The binder covers a patch of the ribosomal silencing factor RsfS where a sheet meets neighboring loops and helices. Aromatic and aliphatic side chains make up much of this surface, with several acidic residues around them. The starting design, a 68-residue minibinder, meets it mainly through helix 3, with further contacts from the beginning of helix 1 and a loop.

Target sequence: MTQTQQTTLAPLDYARYAADVASDKLASDIVMLDISEISDFADYFVILSVESTRQMRAIVEDLEHALEQKGGIRHHREGTPESGWMLLDFGDLVIHVFGTEERQFYNLESAWSEAAELVRIL

Starting binder sequence: MPKELLEKLIEAAKEGGGDEKKIIEEFNKIFKEFEPSDVEKRVMITLVKEHGDLNPQVLEILKKLENR

The two are predicted to dock like this:
Amino acid sequence: MTQTQQTTLAPLDYARYAADVASDKLASDIVMLDISEISDFADYFVILSVESTRQMRAIVEDLEHALEQKGGIRHHREGTPESGWMLLDFGDLVIHVFGTEERQFYNLESAWSEAAELVRIL
Amino acid sequence: MPKELLEKLIEAAKEGGGDEKKIIEEFNKIFKEFEPSDVEKRVMITLVKEHGDLNPQVLEILKKLENR
């Protein structure tokens, strides 16, 4: 098969794929957390940093496209590239895209410090 | 958007202290203004609990708001 129109993946596979896409697009400090035992609204967080509003806009569009091509359904998008934090709700997977300053300010990992860290890509 | 929402929630929780009615009223006003999704509310409430240094009564109030 030279092209796949759509596939359906398990939530962990969507999270892994999101991390891979972000890494390919040169996002930094990519972390995947398993929050399924400490939260009931999702199973995984993928958290990543970008260095500019332009990079944020591009990477959010790329992530949405890539996950939707694999059968992902984006329920909500919150925030704007200019705000420095965008939240992409794919149901069991929630993706957080931060500017580098905003990543440090919100410190999401501290708030979910009991979660298992499954992936870290610097 | 998410930054402004979080900042307002933290301020309201801190200013309310132990005054449950005031905190609930202020949180409801903030949520009406921003209309966050359920996922965003859950993320924000967790961040408020982490960054707000809040007493246990306020934490229970935030749990009630999650349940609607």

All structures here are computed, and the effects on binding are estimates drawn from them, untested by experiment. Each design makes one or more swaps in the parent, meaning the best design so far.

## V39L/L47W

Should V39L/L47W count as a gain in binding? No, it is predicted to lose binding. Binder L39 touches the same target residues as valine: F41, L87, D89 and V94. Binder W47 gains a hydrogen bond to the backbone of target Y106 but gives up leucine's contact with target W85, which binder P2 also loses. Poorer coverage of W85 may be the cost, though neither swap is tested alone.

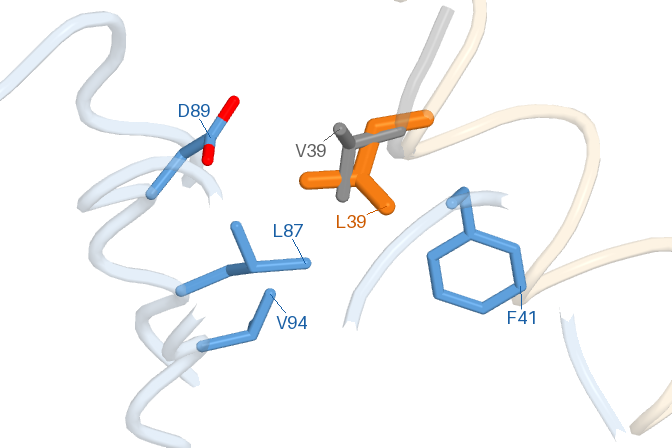
V39L beside target F41, L87, D89 and V94, with the old side chain gray, the new one orange and target residues blue. Here and below, any dashes link polar atoms that lie close in one sampled model; the description keeps to bonds found in a majority of the models.

## K3Y/V43Y

Does K3Y/V43Y weaken binding? Yes, predicted binding falls sharply. In the parent, binder K3 meets target Y106, and binder V43 sits among target F41, W85, H96 and W112. A tyrosine may be too large for that cluster, but the new complex cannot be modeled reliably enough to tell.

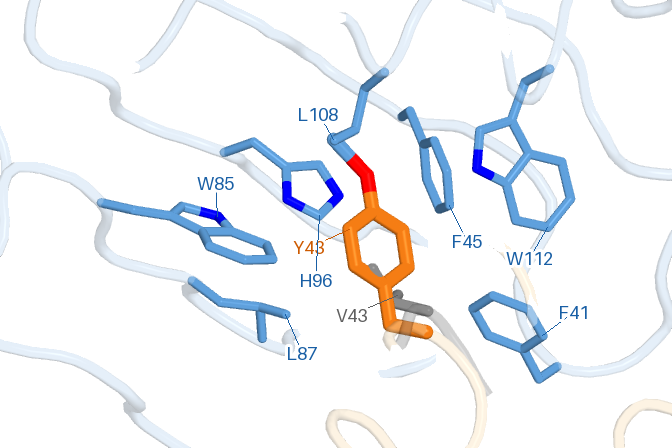
V43Y among target F41, W85, H96 and W112.

## P2V/L47F

Would P2V/L47F strengthen the binder's grip? No, the modeled grip is far weaker. Both swaps replace residues that rest against target W85, so either could disturb the packing there. With no dependable placement of the binder, the cause stays open.

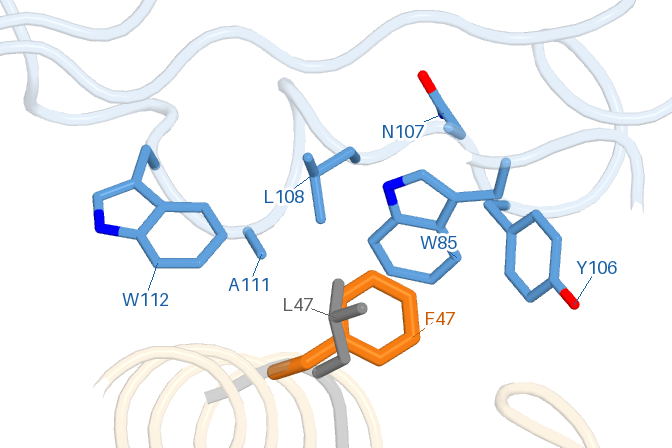
L47F near target W85, Y106 and L108.

## E50K

Is E50K a gain-of-binding swap? No, it is predicted to be neutral. Lysine loses the glutamate's hydrogen bond to target S110 but still lies against S110 and A111. This suggests that neither the bond nor the sign of the charge matters much here.

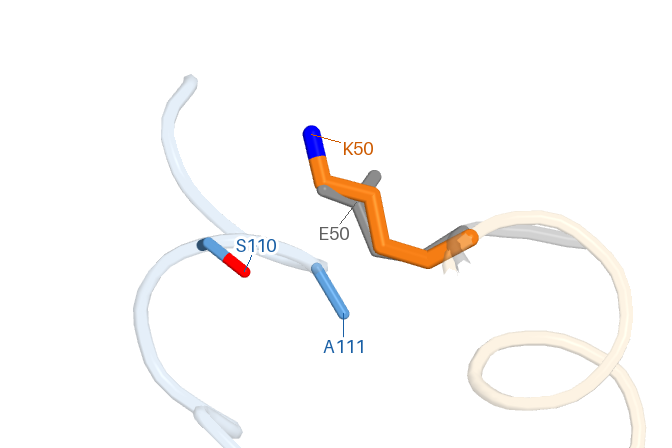
E50K beside target S110 and A111.

## V43L

Does V43L weaken binding? Yes, in the model it does. Leucine keeps valine's contacts with target W85, H96 and W112 but loses F41. Both side chains are hydrophobic, so shape is the likely difference: compact valine seems to fit better among these rings.

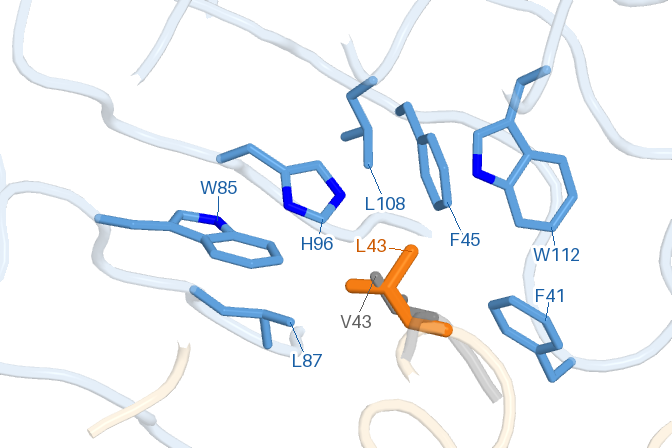
V43L surrounded by target F41, W85, H96 and W112.

## K3E/L47A

Would K3E/L47A tighten the hold on the target? No, the expected hold is much weaker, and no trustworthy bound structure emerges. One swap reverses a charge beside target Y106, while the other removes most of a side chain touching target W85 and L108. Lost hydrophobic packing is plausible, but this pair cannot separate the effects.

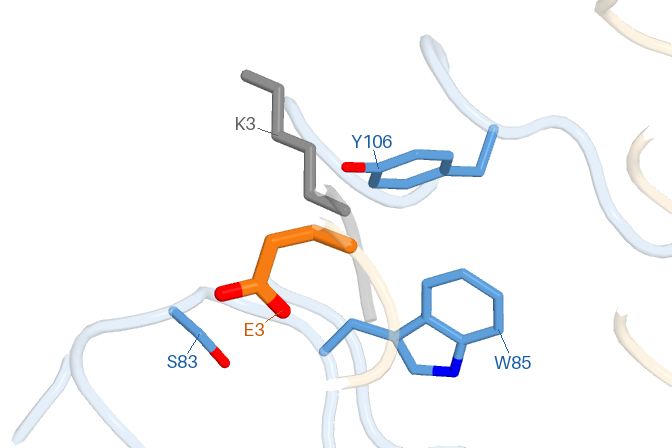
K3E near target S83, W85 and Y106.

## L47F

Should L47F alone be considered a gain? No, it brings a large predicted loss, again without a reliable bound arrangement. This swap is therefore enough to explain the P2V/L47F result. A rigid ring probably cannot copy leucine's fit against target W85 and L108. Size alone is a poor explanation, since the design with the larger tryptophan suffers less.

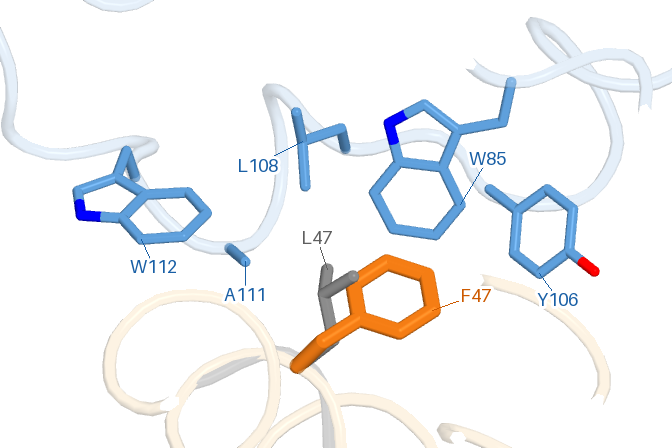
L47F with target W85, Y106, L108, A111 and W112.

## P2F/T46W

Does P2F/T46W cost any binding? Yes, computed binding is weaker. Binder F2 keeps proline's contacts with target G79 and W85 and adds E78, while binder W46 touches target A111 and W112 just as threonine does. These contacts do not explain the loss.

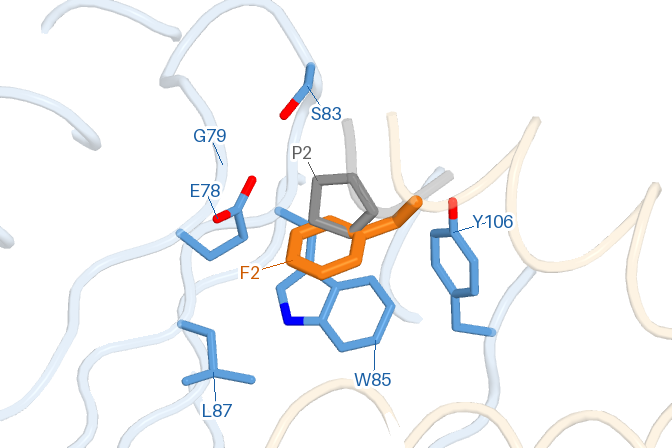
P2F beside target E78, G79 and W85.

## T46N/E50N

Would T46N/E50N strengthen the grip? No, predicted binding stays roughly where it is. Binder N46 adds a hydrogen bond to the backbone of target A111, and binder N50 retains the one to target S110. Binder H51, however, loses its bond to the backbone of target Y106, so the changes may cancel. The starting design is still the parent.

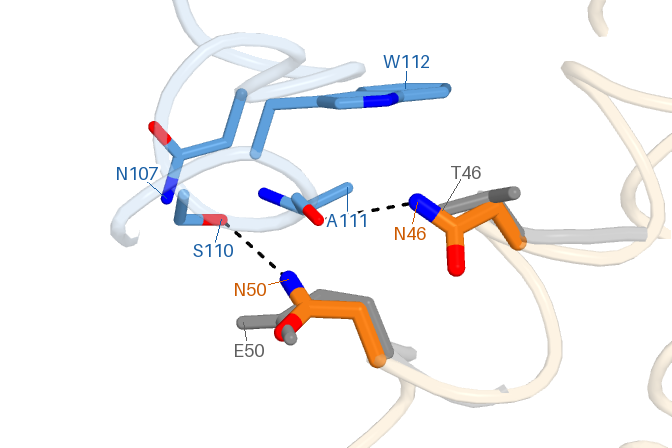
T46N/E50N near target S110, A111 and W112.

## T46R

Should T46R be considered a gain-of-binding swap? Yes, the predicted gain is large. Arginine keeps threonine's packing against target A111 and W112, hydrogen-bonds to the A111 backbone and forms a salt bridge with target E114. Binder P2 also picks up target S83.

Arginine probably suits this spot because its long stem can lie along nonpolar surface while its charged tip reaches an acid that threonine cannot. This design becomes the parent.

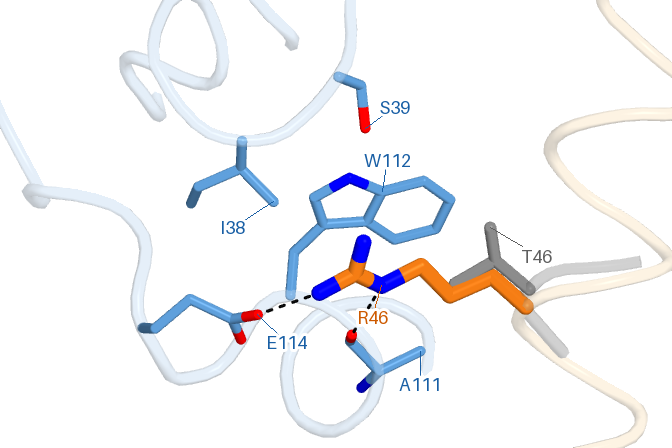
T46R beside target A111, W112 and E114.

## E50L

Does E50L weaken binding? No, it is predicted to strengthen it. Leucine gives up the hydrogen bond to target S110, stays against S110 and A111, and adds contact with target N107. Since the lysine and asparagine designs change little, nonpolar packing seems to be what helps here. E50L joins T46R in the parent.

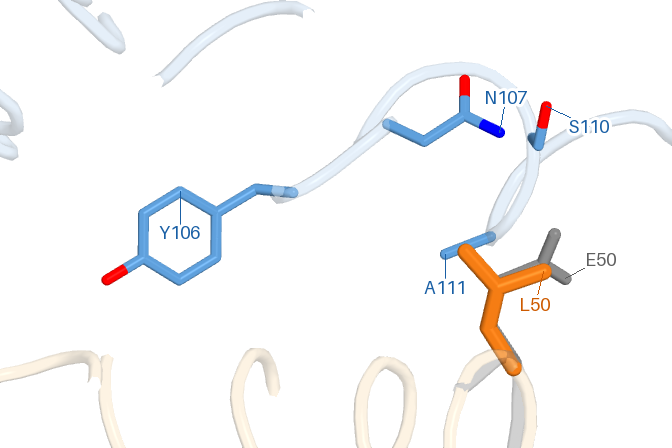
E50L against target N107, S110 and A111.

## V39T

Would V39T give a firmer grip? No, modeled binding is about the same. Threonine resembles valine in shape, keeps its contacts with target F41, L87 and V94, and adds a hydrogen bond to target D89. That bond may only repay the cost of taking a hydroxyl out of water. The parent keeps valine.

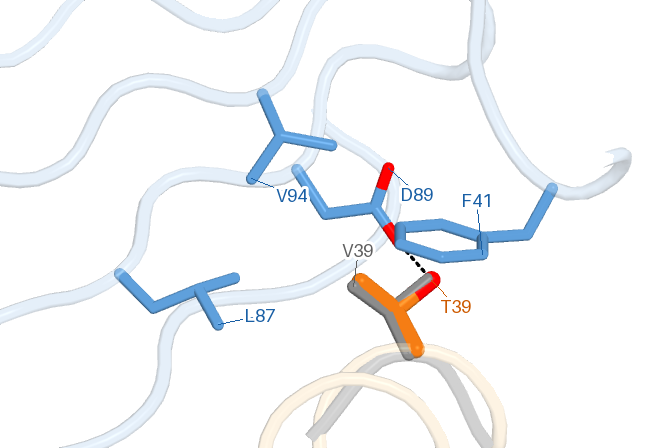
V39T among target F41, L87, D89 and V94.

## M44Y/R46W

Does M44Y/R46W qualify as a gain? No, it loses a great deal of predicted binding. Binder Y44 touches target W85, as methionine does. Binder W46 reaches target I38 but forfeits the salt bridge to E114 and the bond to the A111 backbone.

Other contacts shift too: binder M1 takes over from P2 at target S83 and W85, and binder V43 loses target W112. Removing arginine is a likely cause, given its earlier benefit, though M44Y may contribute.

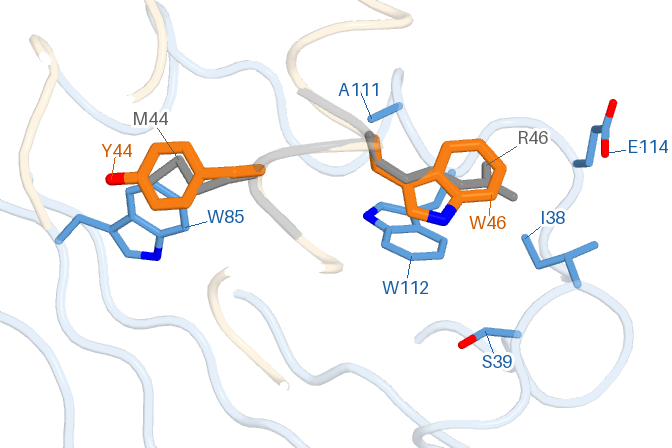
M44Y/R46W near target I38, W85, A111, W112 and E114.

## E40H

Does E40H weaken binding? No, predicted binding looks unaffected. Binder E40 sits close to target E78, pairing two negative charges. Histidine replaces that pairing with a hydrogen bond, and binder H51 gains a bond to the backbone of target F105. These changes look favorable, yet apparently are not enough, and the swap is not kept.

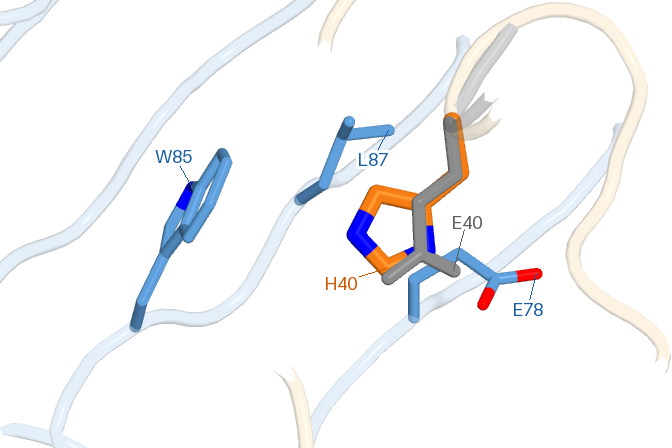
E40H near target E78, W85 and L87.

## E40M/R42K

Would E40M/R42K strengthen the binder's hold? Yes, computed binding improves. Binder M40 removes the like charge beside target E78 and extends its packing to target W85 and L87. Binder K42 preserves arginine's salt bridge with target D40 and contact with F41, and binder H51 again gains the bond to target F105.

Comparison with E40H suggests that methionine's extra hydrophobic contact matters, although neither swap is isolated. Both pass into the parent.

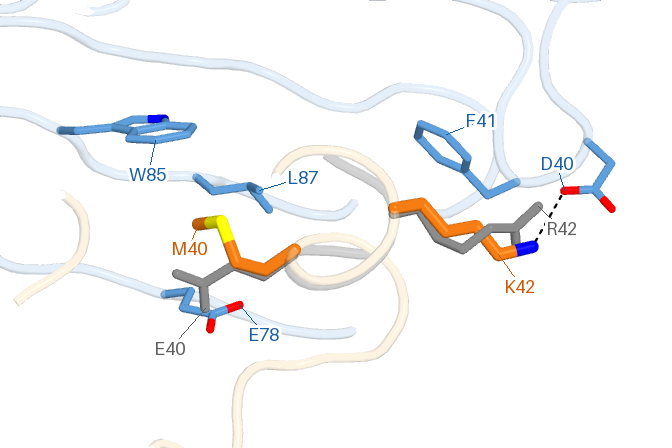
E40M/R42K with target D40, F41, E78, W85 and L87.

## L47A

Should L47A count as a gain in this parent? No, predicted binding drops steeply. Leucine spans target W85 and L108, whereas alanine makes no lasting contact with the target. Binder V43 now touches target L108, but this apparently cannot make up for the gap. The result also supports lost packing as an explanation for K3E/L47A.

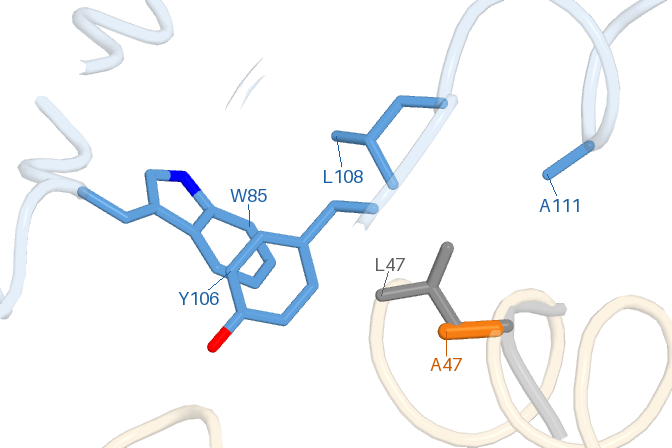
L47A near target W85 and L108.

## K3F/H51V

Does K3F/H51V weaken binding? Yes, by a wide margin in the prediction. Binder F3 keeps lysine's contact with target F105 and its backbone hydrogen bond to target Y106. Binder V51 loses histidine's hold on the target, including bonds to the backbones of F105 and Y106, and binder P2 loses target S83. The missing histidine is the likelier cause, though K3F is not cleared. Neither swap is kept.

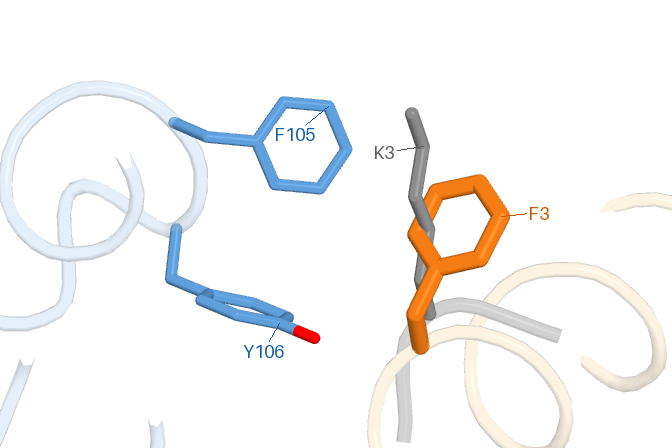
K3F beside target F105 and Y106.

## What this surface favors

The best design overall carries E40M/R42K/T46R/E50L. It is predicted to bind far better than the starting design, and its interface is modeled with confidence.

Final binder sequence: MPKELLEKLIEAAKEGGGDEKKIIEEFNKIFKEFEPSDVMKKVMIRLVKLHGDLNPQVLEILKKLENR

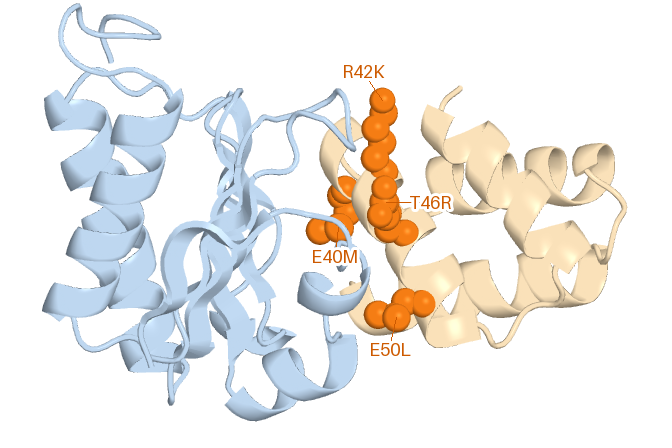
The whole final complex, with the target pale blue, the binder pale orange and the side chains changed by E40M/R42K/T46R/E50L as orange spheres.

The predictions favor a closely fitted aliphatic center on binder helix 3: valine at 43 against target W85 and W112, and leucine at 47 against target W85 and L108. Around it, they favor leucine at 50 along target N107, S110 and A111, and methionine at 40, tested together with lysine at 42. Binder position 39 accepts valine or threonine.

Among polar contacts, the clearest preference is for arginine at binder position 46, reaching target E114 and the A111 backbone. The best model also keeps a positive charge at binder position 42 facing target D40, and histidine at 51 bonded to the backbones of target F105 and Y106, though the evidence for these is less direct.

The predictions argue against enlarging binder V43, replacing L47 with alanine or an aromatic ring, and giving up R46 or, probably, H51. They also give little reward to a new hydrogen bond at binder position 39 or 40 alone.